Substitutions in a nanobody directed at a Bacteroidales ABM domain protein

The starting design is a 115-residue nanobody that sits against an ABM domain-containing protein from Bacteroidales, with CDR2 on a helical surface and CDR3 reaching across to the adjoining strands. All structures and binding changes here come from computer prediction, not from experiment.

Target sequence: MIRLNVFVRVNETNREKAIEAAKELTACSLKEEGCIAYDTFESSTRRDVFMICETWQNAEVLAAHEKTAHFAQYVGIIQELAEMKLEKFEF

Starting nanobody: QLQLVESGGGLVQAGGSMRLSCAASRNIESYIMGWHRQAPGKQRELVAKIINDVTNYADSVKGRFTISRDNTKNTVYLQMNSLKVEDTAVYYCAAWLYSEDESYWGQGTQVTVSS

Folding the sequences together gives this model.
Amino acid sequence: MIRLNVFVRVNETNREKAIEAAKELTACSLKEEGCIAYDTFESSTRRDVFMICETWQNAEVLAAHEKTAHFAQYVGIIQELAEMKLEKFEF
Amino acid sequence: QLQLVESGGGLVQAGGSMRLSCAASRNIESYIMGWHRQAPGKQRELVAKIINDVTNYADSVKGRFTISRDNTKNTVYLQMNSLKVEDTAVYYCAAWLYSEDESYWGQGTQVTVSS
Repeated sequence: MIRLNVFVRVNETNREKAIEAAKELTACSLKEEGCIAYDTFESSTRRDVFMICETWQNAEVLAAHEKTAHFAQYVGIIQELAEMKLEKFEF
Repeated sequence: QLQLVESGGGLVQAGGSMRLSCAASRNIESYIMGWHRQAPGKQRELVAKIINDVTNYADSVKGRFTISRDNTKNTVYLQMNSLKVEDTAVYYCAAWLYSEDESYWGQGTQVTVSS
């Protein structure tokens, strides 16, 4: 399985729009075959940080996720509004 | 390692057109490709990006600039029309591989728009 921890740092001006895009991305991604877990978490101690946690069955389904229309739409919005840093783990 | 080399910059009159190219050293199909620009004394800003077949543009360039790519040539283009003096900047090609969180940047190409 593959775990992605996606840290998003966003200023106050863009925060609401970035979180809304992450919610839409979460809803769409949960419908994909091979999506084991997907959710968005706000930091309780840092207002300018939230995290998207993703668990995928294997690299093939993760590659398919990256080719979806909702990936292009919502990752595109978040990347425009905020800084993204990813951690990848295989288990 | 992915290497990116921009070309096509130069001097152009306001209202003119210019096409930038970004040659990649390997296949770019899995990458999010983009163009950024930086005017002197200003922060680097996103101009355009392409994710699969979906394009996004900064408001300041919508309707005037077009990003495209040719995966068979490992090349990304920026067609710039109706150029304005405020479009004067160094233009950078960028690539991002999401699942590996790997970013690559070209060295940039100067675009100068004279009135």

Numbering runs sequentially along each chain, not by an antibody scheme. In CDR2, I51 lies against target F71 and A72, and V54 also meets A72. Binder K49 hydrogen-bonds to target Q79 and the G76 backbone, while binder N52 bonds to the backbone of target E66 and rests on K67.

In CDR3, W96 covers target Q79, M84 and L86. Binder Y98 sits among target E66, F71, V75 and L86 and hydrogen-bonds to E54. Binder S99 bonds to target E66, binder E100 forms a salt bridge with target K88, and binder D101 bonds to the backbone of target L86. Every substitution is made in the nanobody and judged against the template, meaning the best design so far.

L97R, in CDR3, is predicted to impair binding. The leucine has no stable contact to lose, and the arginine variant cannot be placed reliably on the target, so the contacts offer no explanation.

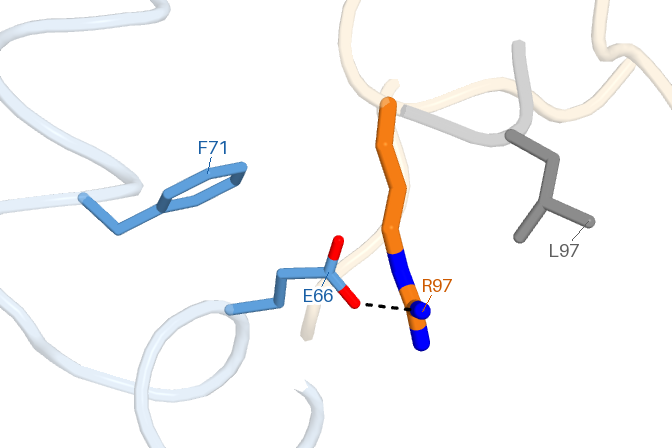
L97R near target E66 and F71, with the old side chain in gray, the new one in orange and target residues in blue. In every panel, a dashed line is a polar contact in that particular model; the text counts only contacts that most of the models share.

E29D+N56Q+L97R is also a poorer predicted binder than the starting design. Of the three original residues, only E29 reaches the target, grazing K67. A shorter aspartate might fall short of that lysine, but the docking is uncertain and no single substitution can be blamed.

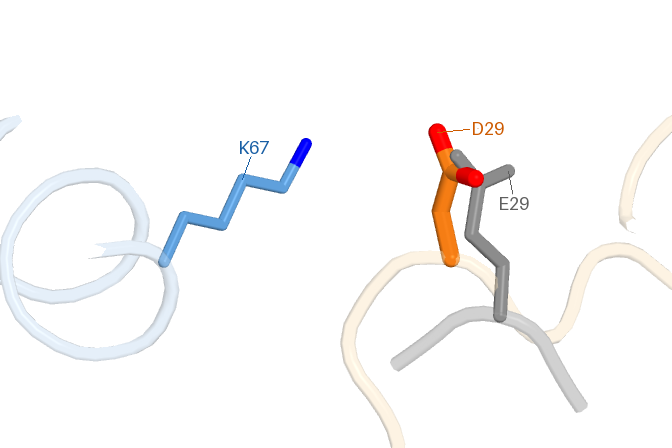
E29D beside target K67.

S30N+N56Q+L97R is predicted to improve binding and becomes the template. None of these positions held a stable contact before. Now N30 hydrogen-bonds to target K67, Q56 rests on target G76, and R97 brushes target E66. The longer amides plausibly span gaps that their predecessors could not, though the gain belongs to the combination.

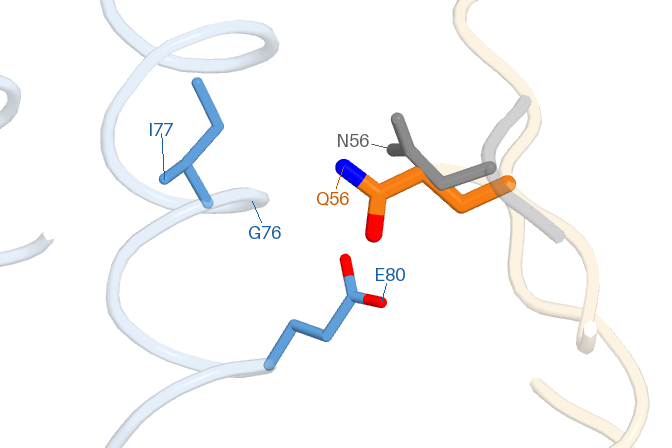
N56Q with target G76, I77 and E80.

For N30W+I51V+N52E, the predicted effect is strongly negative, and no dependable binding mode emerges. The design removes two hydrogen-bonding asparagines and trims the side chain lying on target F71 and A72. It also puts an acid near target E66, where repulsion is possible. Any of these changes could contribute.

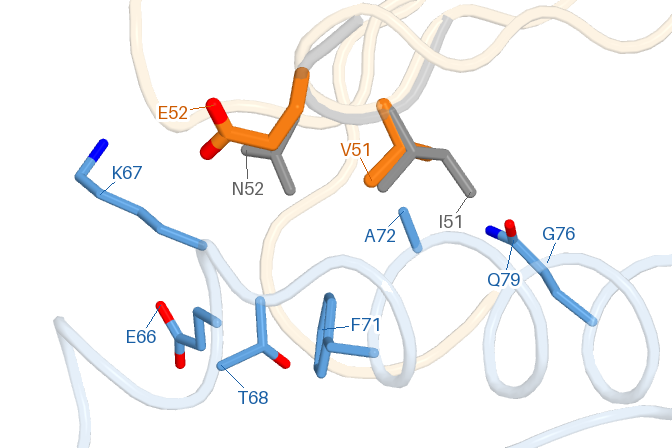
N52E and I51V overlaid on the template's pose, with target residues including E66, K67, F71 and A72.

E102K is predicted to be beneficial and is carried forward. Neither side chain has a lasting target contact, so the charge reversal probably acts indirectly, perhaps through CDR3 shape or longer-range electrostatics. Binder N30 gains hydrogen bonds to target E66 and the A63 backbone, and binder E29 settles against target K67. The losses include the salt bridge from binder E100 to target K88 and the packing of binder Y98 on target E66.

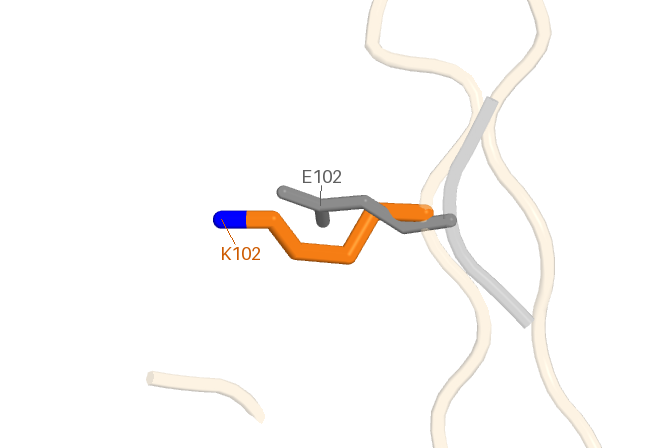
E102K, with no target residue near enough to draw.

S103L gives a better predicted binder, which becomes the template. This position also makes no stable contact before or after, but binder Y98 regains its packing against target E66. Leucine may help by adjusting how CDR3 sits.

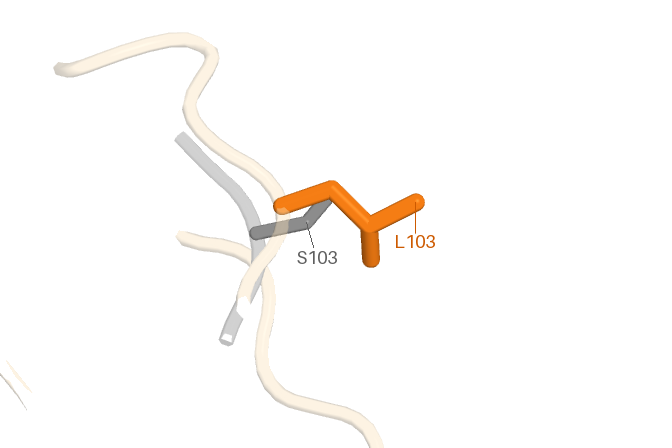
S103L, with no target residue in drawing range.

N30S is predicted to impair binding severely. In the template, N30 lies against target E66 and K67 and hydrogen-bonds to E66 and the A63 backbone. With serine restored, the complex is no longer well defined. This isolates the value of the asparagine, whose amide presumably makes bonds that a short hydroxyl cannot.

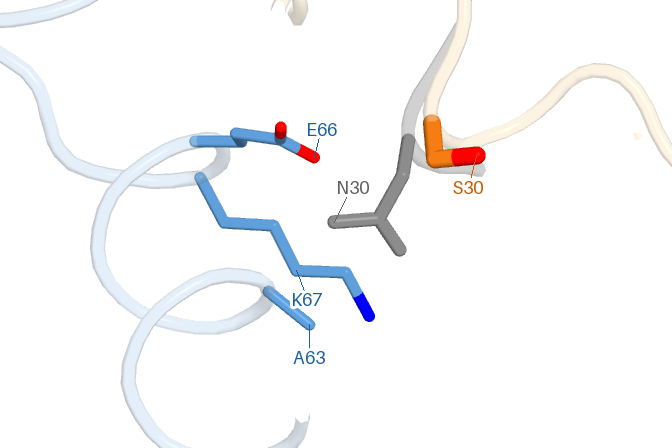
N30S with target A63, E66 and K67.

The predicted effect of K49S is negative. The lysine's hydrogen bond to target Q79 dwindles to a glancing contact, consistent with serine being too short. Binder I32, L46 and I51 pick up packing on the target helix, but this apparently does not compensate, and binder N30 loses its hydrogen bonds as well.

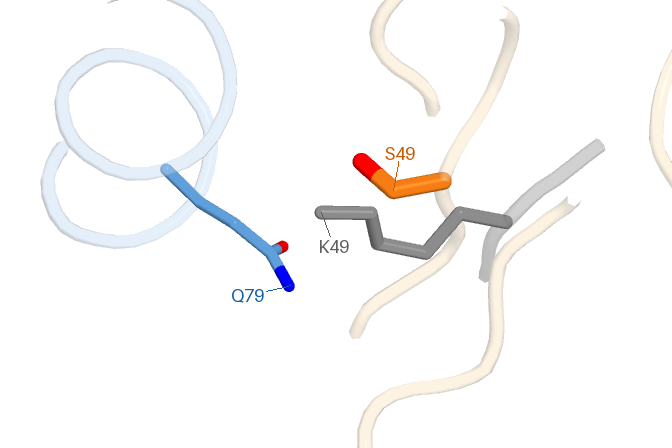
K49S beside target Q79.

I32V, in CDR1, is predicted to be strongly deleterious. Isoleucine only skims target V75 and Q79, and valine still skims Q79, so direct contact hardly explains the size of the effect. Binder N30 no longer packs against target E66, and binder W96 shifts from target L86 to Q79. This suggests that I32 supports the placement of nearby side chains.

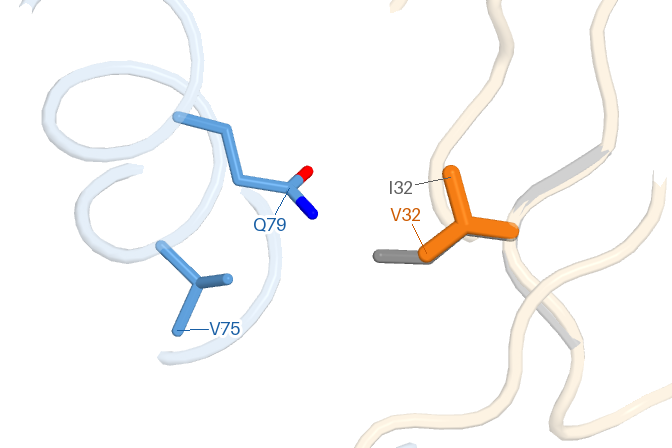
I32V with target V75 and Q79.

R97Y yields a much poorer predicted binder. In the current template, R97 lies along target E66 and forms a salt bridge with it. Tyrosine cannot supply that charge, which may be why the variant finds no convincing position on the target.

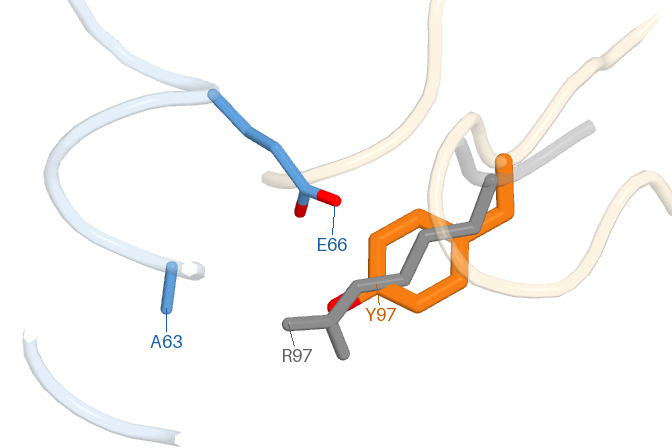
R97Y near target A63 and E66.

N30Y+Q56R+D101G is predicted to impair binding. Y30 rests on target A63 and K67 but lacks the asparagine's hydrogen bonds. R56 trades the glutamine's contacts with target G76 for a salt bridge to E80, and G101 gives up the bond to the backbone of target L86. The new ion pair does not rescue the combination, although its own worth cannot be separated out.

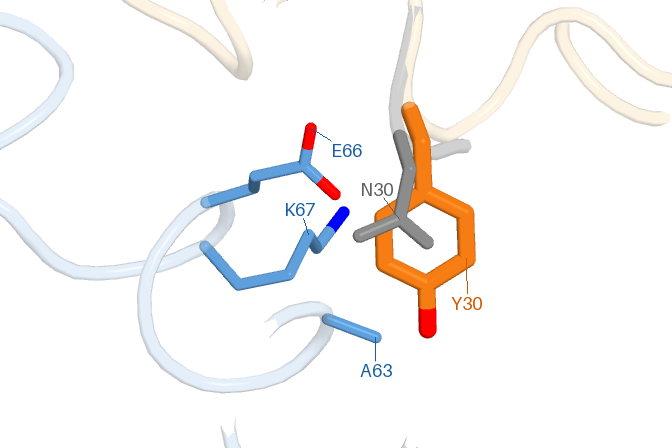
N30Y with target A63, E66 and K67.

With K102E, the predicted effect is strongly negative. Position 102 still has no stable contact. Binder E100 recovers its salt bridge to target K88, while binder N30 loses its hold on target A63 and E66. This mirrors E102K and suggests that anchoring CDR1 is worth more than that salt bridge.

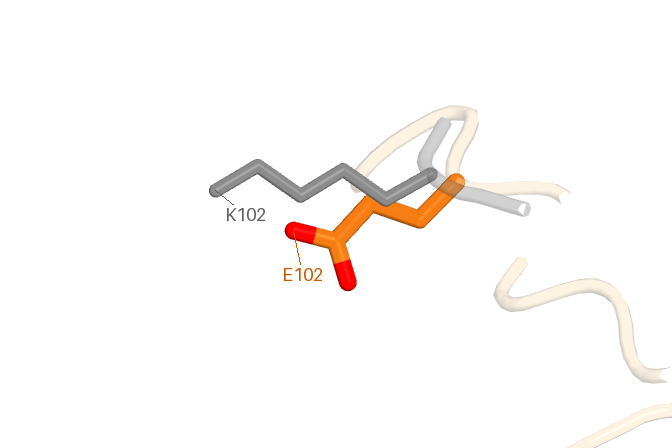
K102E, with no target residue close enough to show.

N52S is predicted to be highly deleterious. The template's asparagine hydrogen-bonds to the backbone of target E66 and T68 and packs against K67 and A72, whereas serine only grazes the latter pair. Backbone groups have little freedom to move toward a shorter partner, so the amide's reach probably matters. Binder Q56 also loses its bond to target G76.

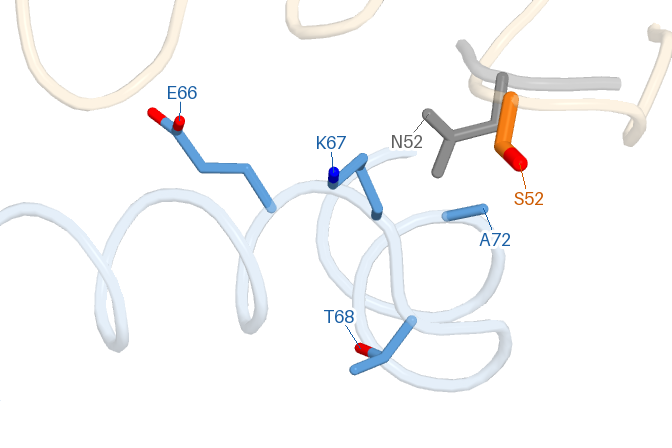
N52S with target E66, K67, T68 and A72.

Q56N+R97L+L103S, which restores three starting residues, is a far poorer predicted binder. N56 loses the glutamine's hold on target G76, L97 loses the salt bridge to target E66, and position 103 remains without a stable contact. The hydrogen bonds of binder N30 disappear too, so that residue seems to depend on support from elsewhere in the nanobody.

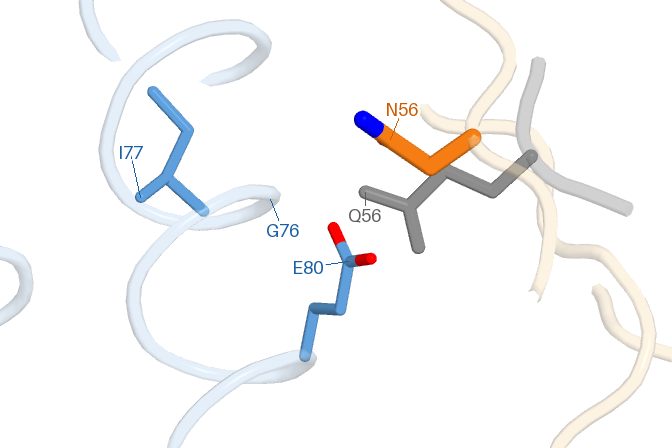
Q56N with target G76, I77 and E80.

N52Q+Y98W+S99W is predicted to impair binding greatly, leaving no reliable docking. All three substitutions enlarge well-engaged residues. In the template, N52 bonds to the target backbone, S99 bonds to target E66, and Y98 fits among target L4, F71 and L86 while bonding to E54. Crowding and lost hydrogen bonds are both plausible, but the individual effects are unresolved.

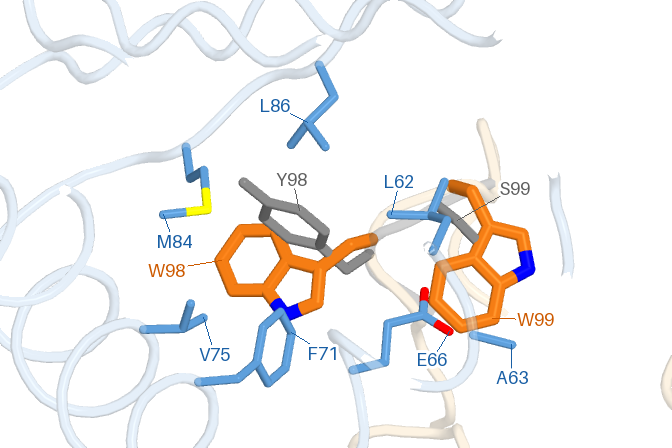
Y98W and S99W overlaid on the template's pose, with target residues including L62, E66, F71 and L86.

R97K has a large negative predicted effect. Lysine keeps the charge but makes no stable contact with target E66, and binder N30 again loses its hydrogen bonds. Charge alone therefore seems insufficient. Arginine's longer reach and flat guanidinium group probably suit this glutamate in a way that lysine, tyrosine and leucine do not.

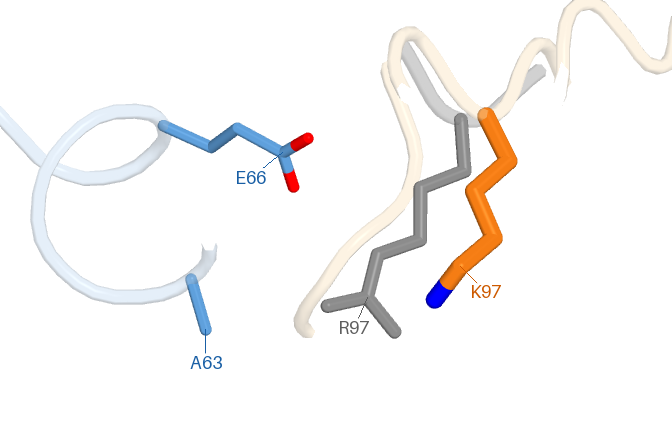
R97K near target A63 and E66.

The best design is S30N+N56Q+L97R+E102K+S103L. It is a far better predicted binder than the starting nanobody, and its interface is modelled with moderate confidence.

Final nanobody: QLQLVESGGGLVQAGGSMRLSCAASRNIENYIMGWHRQAPGKQRELVAKIINDVTQYADSVKGRFTISRDNTKNTVYLQMNSLKVEDTAVYYCAAWRYSEDKLYWGQGTQVTVSS

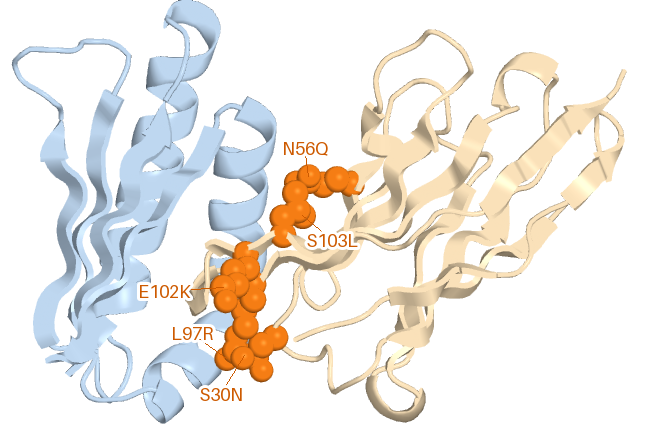
The final complex, with the target in pale blue, the nanobody in pale orange and side chains that differ from the start as orange spheres.

The predictions favor a binder that surrounds target E66 and its neighbors with well-fitted polar groups. Asparagines at binder positions 30 and 52 and arginine at 97 each have support from single substitutions, although the arginine is unfavorable when added alone to the starting design. Farther along the target, they favor lysine at binder position 49, reaching target Q79. The model also places binder Q56 on target G76, binder I51, W96 and Y98 on the hydrophobic surface around target F71 and L86, and binder S99 and D101 in hydrogen bonds, though none of these is tested alone.

Behind the direct contacts, the predictions favor isoleucine at binder position 32, lysine at 102 and leucine at 103. They argue against shortening the side chains at 30, 32, 49 or 52, replacing R97 even with lysine, returning glutamate to 102, or enlarging 52, 98 and 99 together.